Engineer: Start with the surface the binder covers. The target is GreA, a bacterial transcription elongation factor, and the binder is an 81-residue, three-helix minibinder.
Target sequence: MRIMAKKQISKSGAAKLREELDYLVTVRRAEMAQKLKEARAQGDLSENAEYDEAKNEQAIMEAQIMEIQYTLDNSEIVDDNASIDEVGLGSTIKIKNFRTGKIETLQIVSSNEANFKEGKISDESPIGKGAMKKKVGDNFLIEAPAGELKFEILEISK
Starting binder: SLYNLSPRDRRLRRKFRRVLPAAKYQLLLVPASEAQAAGNEGEEALKKVIDEVESPDLKKYLESKLEKFREYVKGMIAMGQ

Here is the predicted structure of the unmutated complex.
Amino acid sequence: MRIMAKKQISKSGAAKLREELDYLVTVRRAEMAQKLKEARAQGDLSENAEYDEAKNEQAIMEAQIMEIQYTLDNSEIVDDNASIDEVGLGSTIKIKNFRTGKIETLQIVSSNEANFKEGKISDESPIGKGAMKKKVGDNFLIEAPAGELKFEILEISK
Amino acid sequence: SLYNLSPRDRRLRRKFRRVLPAAKYQLLLVPASEAQAAGNEGEEALKKVIDEVESPDLKKYLESKLEKFREYVKGMIAMGQ
């Protein structure tokens, strides 16, 4: 029987997950319980859209708690001493867009952690794929319908 | 014409010129599986600006740019497959 490889997360990644878990359990849970209590006080629950919405938000929050707990319980924590020689999963990169001159800092994460509005992009996004395995000073090209877009890796950190 | 736009329509044109590149850039930050949803969000933001425009000439001009954005989204989706 083959042994399945255990998922790995960085020490700093694990610390962030533990902090998020603590916030959800100690703060958000109480807030949701109060929100549901207030929605119930407004009358007939069978037609109460506010109650239904609050129940949905609670379910989403409890699913988040379970997911974080599962990740922490089933992942191997590895040291944050990983090389910054090249871009990899978990890397924070500073890139320059040659067309606009803009400089932007992004973190490349797995798809389940992606939130582009927080600067966390999937390794499967065009920029994520283009930057993967690049080194400081490297350029990479992205094909877009209007032509090629060129970026430079200015910095890599974790 | 686009020559003598009201102050309001000039502000809306500037807003459109800011929103369009941001919407295109967003498509570089998401995987192909999310590209249509990101494109829909960008299209909605652009339409909202166009709907407020008073000048028929400016509205027609911006609608042509919106159509180019739709083609850009289709291209991004096709390239990601």
What does that surface look like?

Analyst: It is mostly nonpolar, with charge at the edges. On the target, I127, L149 and F151 form a greasy centre beside P126, F116 and I121 lie to one side, and A144 and P145 form a loop on the other. E104, K117 and E143 supply charge. The binder's helix 1 covers the centre, with L28 against I127 and L149 and Y25 against E104, I127 and F151. Helix 3 lays Y72, M76 and M79 over the A144/P145 loop, and E41 on helix 2 forms a salt bridge with K117. All of this is modelled: structures and changes in binding alike are computed, and none has been measured. The starting design is the first reference.

Engineer: Take L28A, in the middle of helix 1. Does it favour binding or disfavour it?

Analyst: It disfavours it, by a wide margin in the predictions, so the reference stays. L28 rests on the target's I127 and L149, and its backbone hydrogen-bonds to the backbone of I127. With A28 the model finds no placement it trusts. The likely reason is lost nonpolar bulk, since alanine leaves little to fill a greasy site.

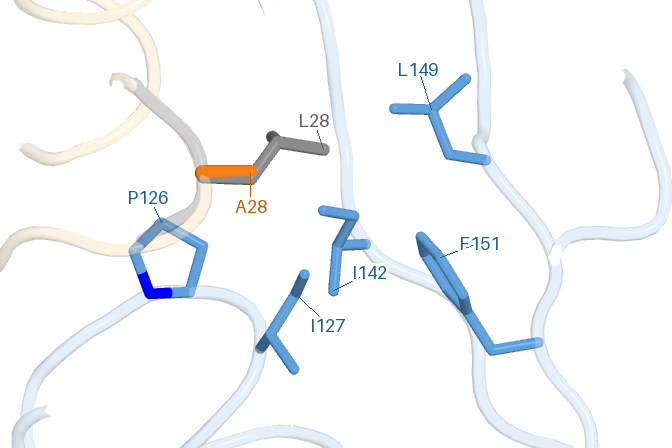
L28A in close-up, with the old side chain gray, the new one orange and the target's P126, I127, I142, L149 and F151 blue. Only one of the repeated predictions is pictured each time, with dashes for its possible hydrogen bonds; only those that persist from model to model count as bonds in the text.

Engineer: L28V keeps more bulk at the same position. Is it a neutral change as far as binding goes?

Analyst: No, it's predicted to be strongly detrimental, and L28 is kept. The contacts don't explain why. V28 keeps the backbone hydrogen bond to I127 and touches the target's P126, I127 and I142, though it no longer reaches L149. Perhaps valine's shorter side chain fills the site less well than leucine's.

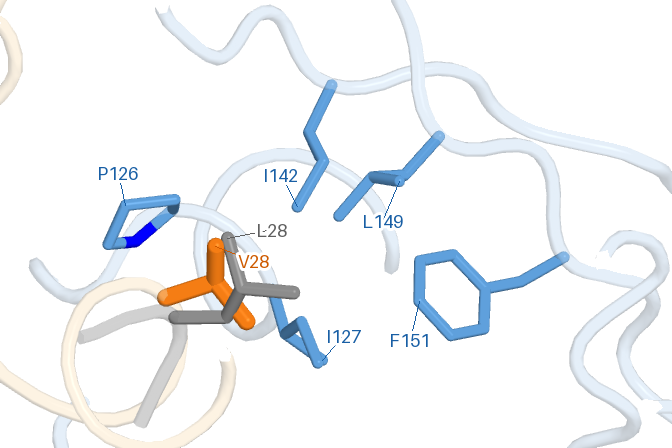
L28V in close-up, with the target's P126, I127, I142, L149 and F151.

Engineer: Next a double mutant, Y25W/M79R, with one substitution on helix 1 and one near the end of helix 3. Would the complex with the target be more or less stable?

Analyst: More stable, according to the predictions, and Y25W/M79R becomes the reference. Y25 has a hydrogen bond to the target's E104 and also lies against I127 and F151. W25 gives up that hydrogen bond but keeps all three neighbours. M79 touches E143, A144 and P145 of the target; R79 keeps the first two. A larger aromatic on a greasy patch and a positive charge near E143 are both plausible gains, but the two changes came together, so neither can be credited alone. V30 also loosens its hold on F116.

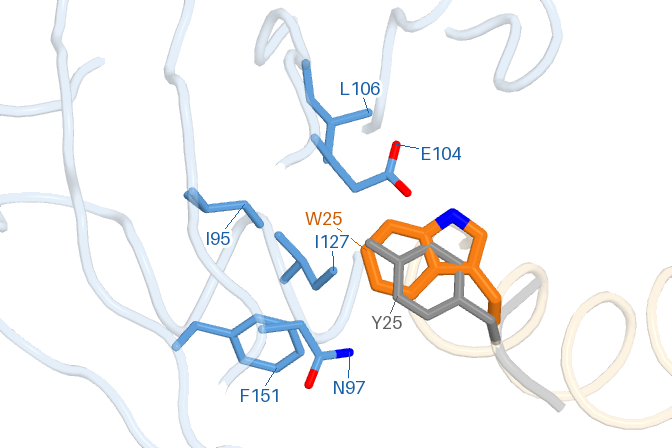
Y25W in close-up, with the target's I95, N97, E104, L106, I127 and F151.

Engineer: Would swapping the reference for the M76L variant, on helix 3, improve our hit against the target?

Analyst: No, the prediction is a setback, and M76 stays. M76 spans the target's A144 and P145, while L76 meets only P145. R79 loses its contact with A144 as well, although L28 gains one with P126. Leucine is shorter than methionine, which may be why it covers less of this loop.

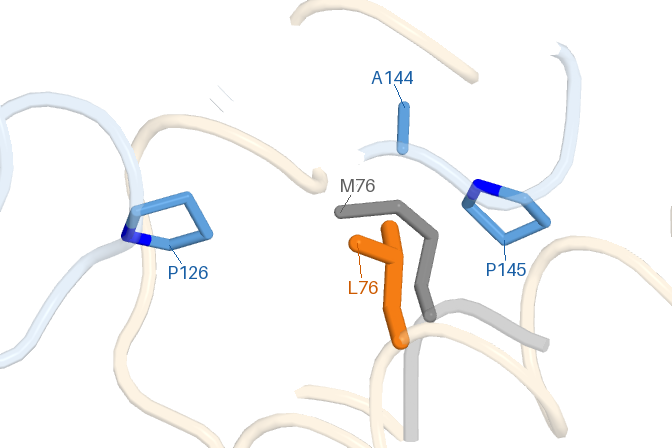
M76L in close-up, with the target's P126, A144 and P145.

Engineer: V30 sits in the loop after helix 1. True or false: relative to the reference, V30F would favor binding to the target.

Analyst: False; it would disfavor binding, and the predicted loss is large. The reference keeps V30. That valine only grazes the target's F116, S125 and P126, whereas F30 settles firmly against F116. On contacts alone this looks like a gain, so they don't account for the result. The ring may simply be too big for the space.

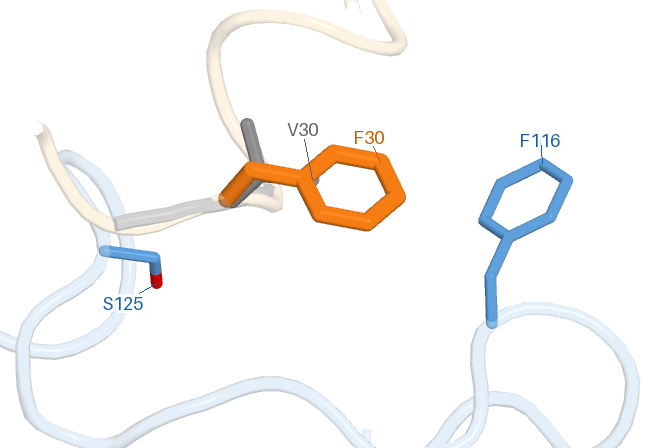
V30F in close-up, with the target's F116 and S125.

Engineer: And V30Y, a ring with a hydroxyl? Does it favour binding or disfavour it?

Analyst: It disfavours it, again with a large predicted drop, and V30 remains. Y30 also rests against the target's F116 and also gets no benefit from it. Size is the feature it shares with phenylalanine, so bulk is the likelier problem, though the contacts don't prove it.

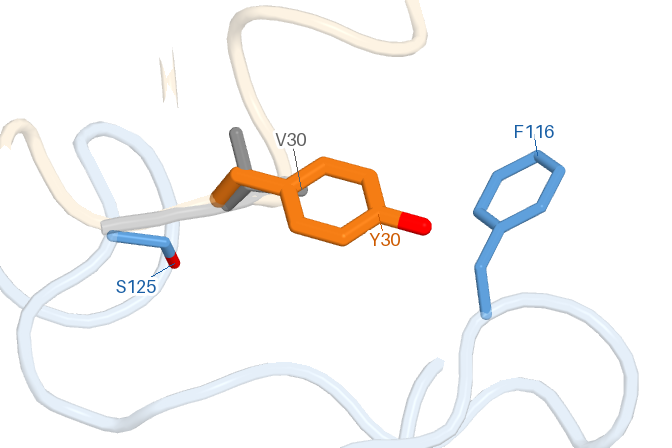
V30Y in close-up, with the target's F116 and S125.

Engineer: Back to helix 1 with L28I. Same number of carbons, different branching. Is it neutral for binding?

Analyst: No, it's detrimental, and the computed penalty is large, so L28 holds its place. I28 keeps the backbone hydrogen bond to I127 and touches the target's L149 and F151, but its side chain no longer rests on I127. Isoleucine is as greasy as leucine, which suggests that side-chain shape matters here as well as nonpolar character.

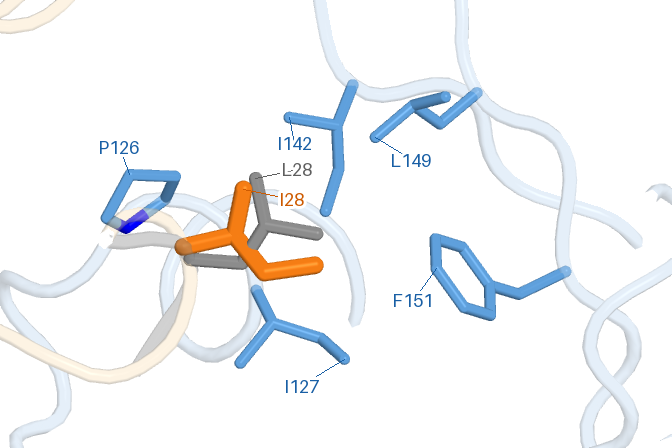
L28I in close-up, with the target's P126, I127, I142, L149 and F151.

Engineer: Q26N, also on helix 1, shortens a polar side chain. Would the complex be more or less stable?

Analyst: More stable, the model predicts, and N26 joins the reference. Both Q26 and N26 lie against the target's F116, so that contact survives. What changes is nearby: V30 now sits firmly on F116 too. The shorter side chain may leave V30 more room.

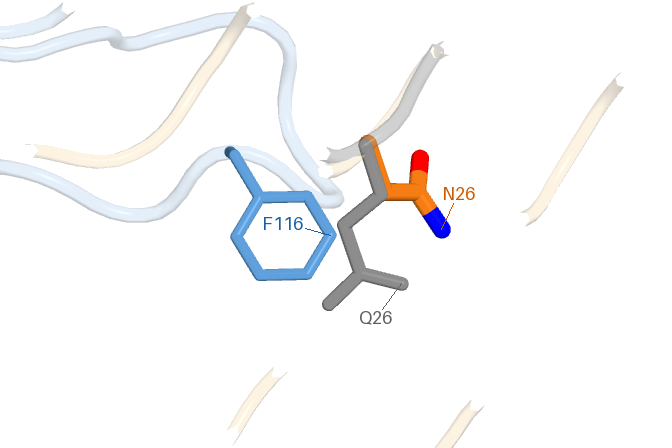
Q26N in close-up, with the target's F116.

Engineer: Would Y72I, on helix 3, improve our hit against the target?

Analyst: No, it's a predicted setback, and Y72 stays. Y72 covers the target's A144 and P145, while I72 only brushes P145. M76 loses its contact with A144 too. The broad ring of tyrosine probably covers this small loop better than a compact aliphatic side chain.

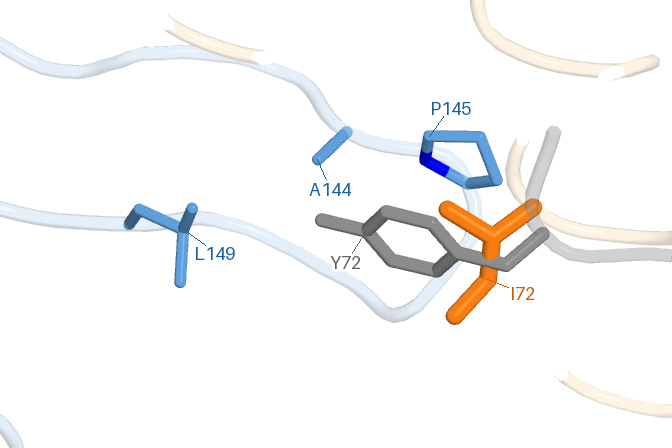
Y72I in close-up, with the target's A144, P145 and L149.

Engineer: V19A is further up helix 1. True or false: relative to the reference, it would favor binding to the target.

Analyst: False; binding is predicted to be about unchanged, and the reference keeps V19. Neither V19 nor A19 has a lasting contact with the target, so trimming the side chain costs nothing visible at the interface.

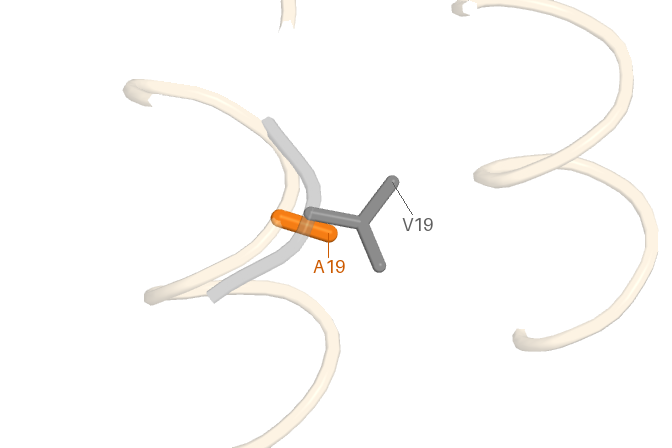
V19A in close-up, with no target residue near enough to be drawn.

Engineer: A35M puts a long side chain on helix 2. Does it favour binding or disfavour it?

Analyst: It favours it, by prediction, and M35 is carried forward. A35 makes no lasting contact with the target, whereas M35 reaches P126. Extra nonpolar surface against a proline is a reasonable explanation.

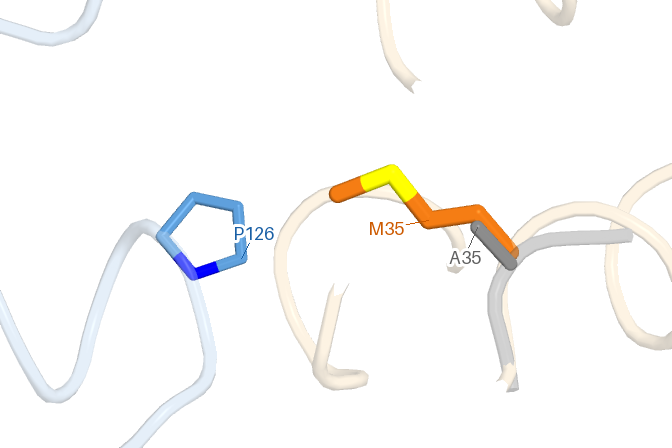
A35M in close-up, with the target's P126.

Engineer: E54T removes a negative charge from a loop. Is that neutral as far as binding goes?

Analyst: Yes, roughly neutral in the predictions, and E54 is retained. Neither E54 nor T54 has a lasting contact with the target, so the lost charge has no partner there to miss it.

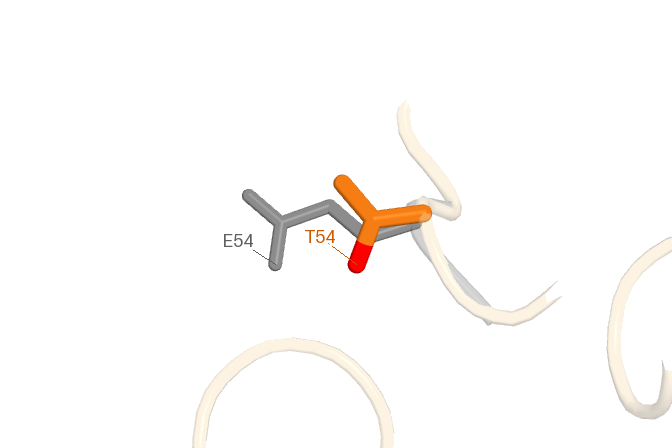
E54T in close-up, the old binder laid onto the new pose, with no target residue near enough to be drawn.

Engineer: Y72M tries a long, flexible side chain on helix 3. Would the complex be more or less stable?

Analyst: Less stable, the model expects, so Y72 stays. M72 only skims the target's P145 and loses A144, much as I72 does. Two nonpolar replacements of different shape both fall short, which fits the idea that the aromatic ring is what suits this loop.

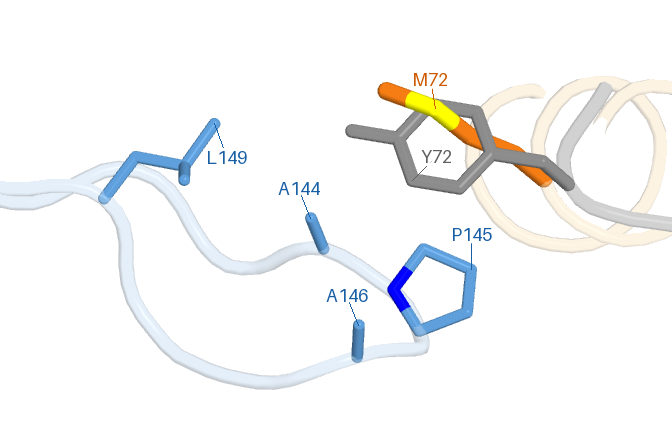
Y72M in close-up, with the target's A144, P145, A146 and L149.

Engineer: Now a pair, L28N/Y72F. Would swapping it in for the reference improve our hit?

Analyst: No, a severe setback by prediction, and both original residues remain. In the reference, L28 touches the target's P126, I127 and L149, and Y72 covers A144 and P145. The model can't place N28 or F72 reliably. A polar asparagine in a greasy site is an obvious suspect, but the pair was tested together, so the effect of Y72F remains unknown.

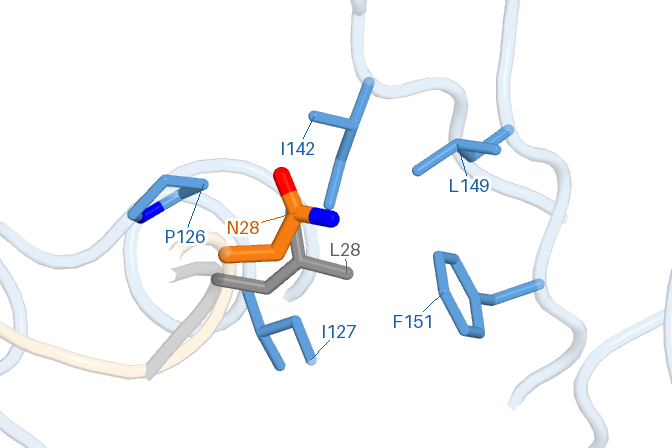
L28N in close-up, the mutant laid onto the earlier design's pose, with the target's P126, I127, I142, L149 and F151.

Engineer: Another pair: P21Q on helix 1 and G80A at the end of helix 3. True or false: relative to the reference, P21Q/G80A would favor binding to the target.

Analyst: False; predicted binding is about the same, and the reference is unchanged. Q21 grazes the target's T100 and K102, and A80 touches K129 as lightly as G80 does. W25 gains L106, and L28 gains I142 and F151, yet these extra contacts bring no clear predicted benefit.

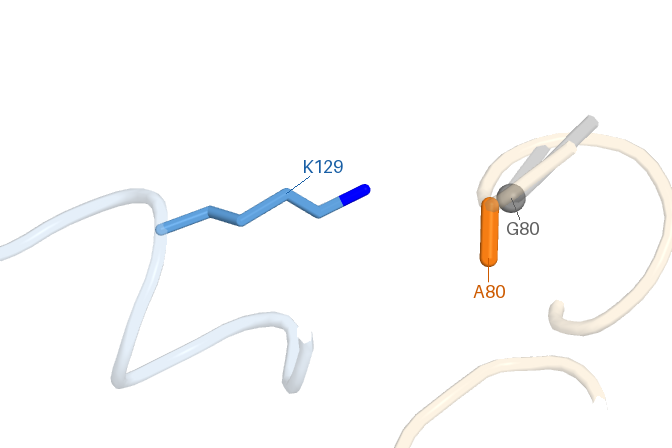
G80A in close-up, with the target's K129.

Engineer: L29Q puts a polar group beside L28 on helix 1. Does it favour binding or disfavour it?

Analyst: It disfavours it, with a large predicted loss, and L29 stays. L29 lies among the target's L106, F116 and I121. Q29 keeps F116 and I121 but drops L106, and the salt bridge between E41 and the target's K117 disappears as well. A polar side chain among nonpolar neighbours is the probable cause.

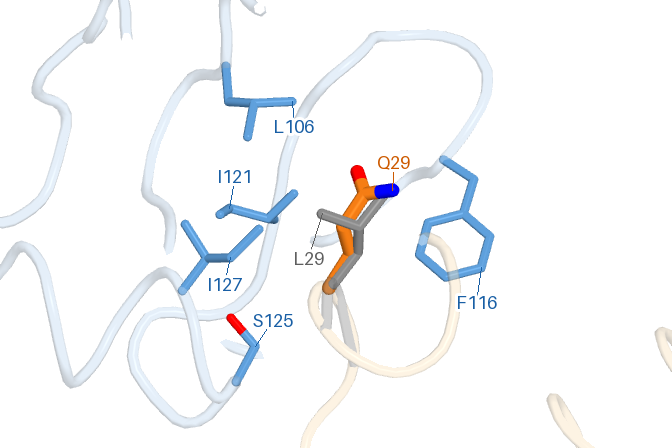
L29Q in close-up, with the target's L106, F116, I121, S125 and I127.

Engineer: P21Q by itself, then. Is it a neutral change?

Analyst: Yes, about neutral by prediction, and P21 is kept. Q21 only grazes the target's K102, and L28 picks up F151. A light touch at the rim seems to add little.

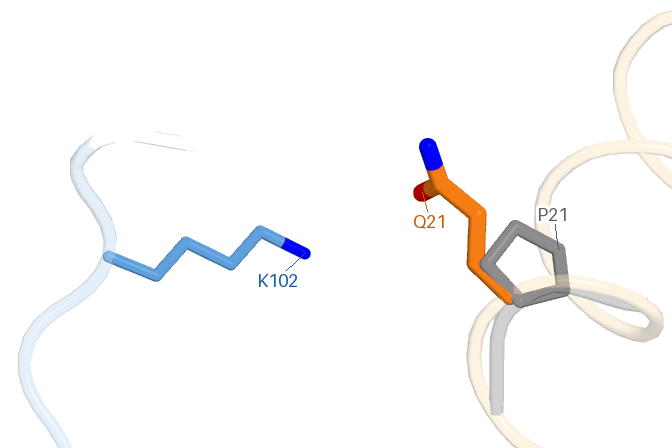
P21Q in close-up, with the target's K102.

Engineer: L28M/V30S changes the centre of helix 1 and the loop after it. Would the complex be more or less stable?

Analyst: Much less stable, in the model's estimate, and the reference keeps L28 and V30. M28 retains the backbone hydrogen bond to I127 and touches the target's I127, I142 and L149, but loses P126. S30 only grazes S125 and P126, giving up F116. The E41 salt bridge to K117 is gone, and so is R79's contact with P145. Serine offers little nonpolar surface for F116, but the two substitutions can't be separated.

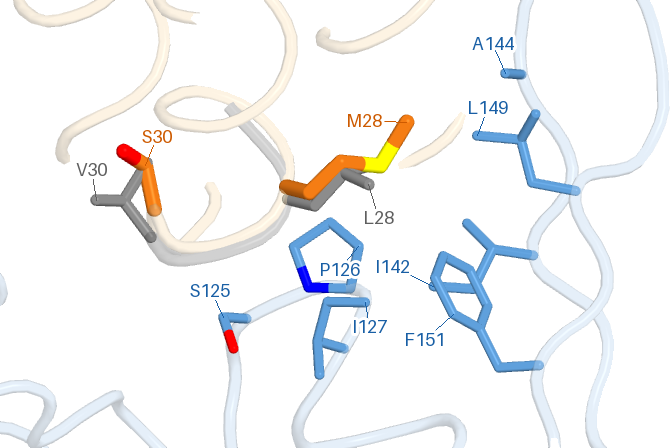
L28M/V30S in close-up, with the target's S125, P126, I127, I142, A144, L149 and F151.

Engineer: K48A removes a positive charge from helix 2. Would it improve our hit against the target?

Analyst: No, it's a lateral change by prediction, and K48 stays. Neither K48 nor A48 has a lasting contact with the target, so the interface has nothing to lose.

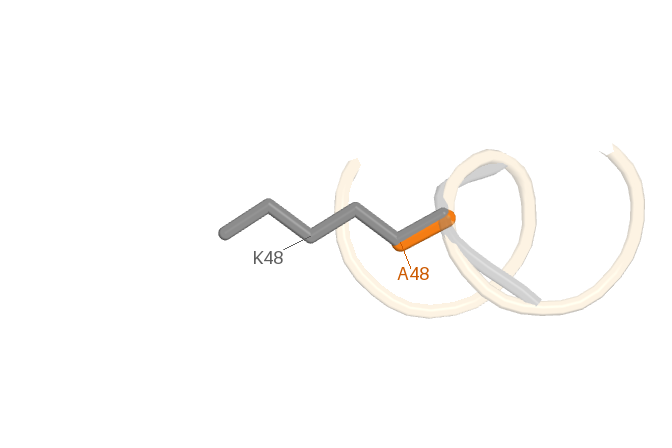
K48A in close-up, with no target residue near enough to be drawn.

Engineer: Which design stands as the overall best?

Analyst: The one carrying Y25W, M79R, Q26N and A35M. It is predicted to bind far better than the starting design, and its modelled interface is confident, though whether it really binds is unknown.
Final binder: SLYNLSPRDRRLRRKFRRVLPAAKWNLLLVPASEMQAAGNEGEEALKKVIDEVESPDLKKYLESKLEKFREYVKGMIARGQ

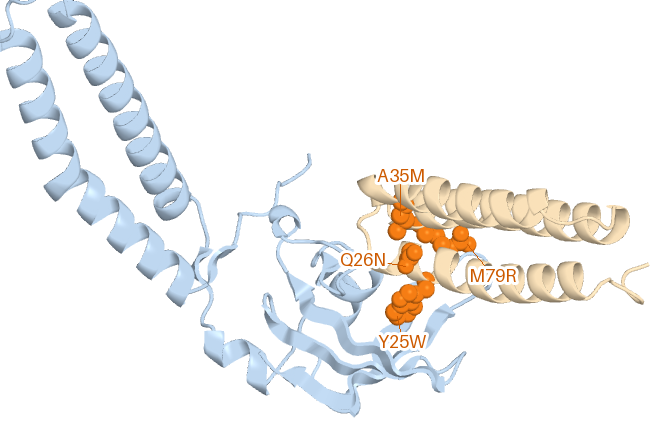
The whole final complex, target pale blue and binder pale orange, with the side chains that differ from the start as orange spheres.

Engineer: So what does this target want from a binder?

Analyst: The predictions favor a greasy helix 1 above all. Position 28 wants leucine: alanine, valine and isoleucine each bring a large predicted loss, and asparagine and methionine fail too, though in pairs. Keeping the backbone hydrogen bond to I127 doesn't rescue a poor side chain there. Position 29 should stay nonpolar against L106, F116 and I121, judging by the one polar substitution tried.

Near F116, modest size is favored. Asparagine beats glutamine at 26, and valine beats phenylalanine and tyrosine at 30; serine at 30 was tested only alongside L28M, so it is unresolved.

Over the A144/P145 loop, Y72 and M76 look best kept. Isoleucine and methionine do worse at 72, as does leucine at 76, while phenylalanine at 72 has no separate test. At 35, methionine's reach to P126 is favored over alanine.

W25 and R79 are favored as a pair, with their shares unknown. E41 facing K117 is worth preserving: it was never changed itself, but its salt bridge is missing from two of the much weaker mutants.

Avoid polar groups in the greasy centre, bulky rings at 30, and judging a substitution by contacts alone, since several mutants keep or gain contacts and still do worse. The substitutions tried at 19, 21, 48 and 54, away from the main contacts, make little predicted difference.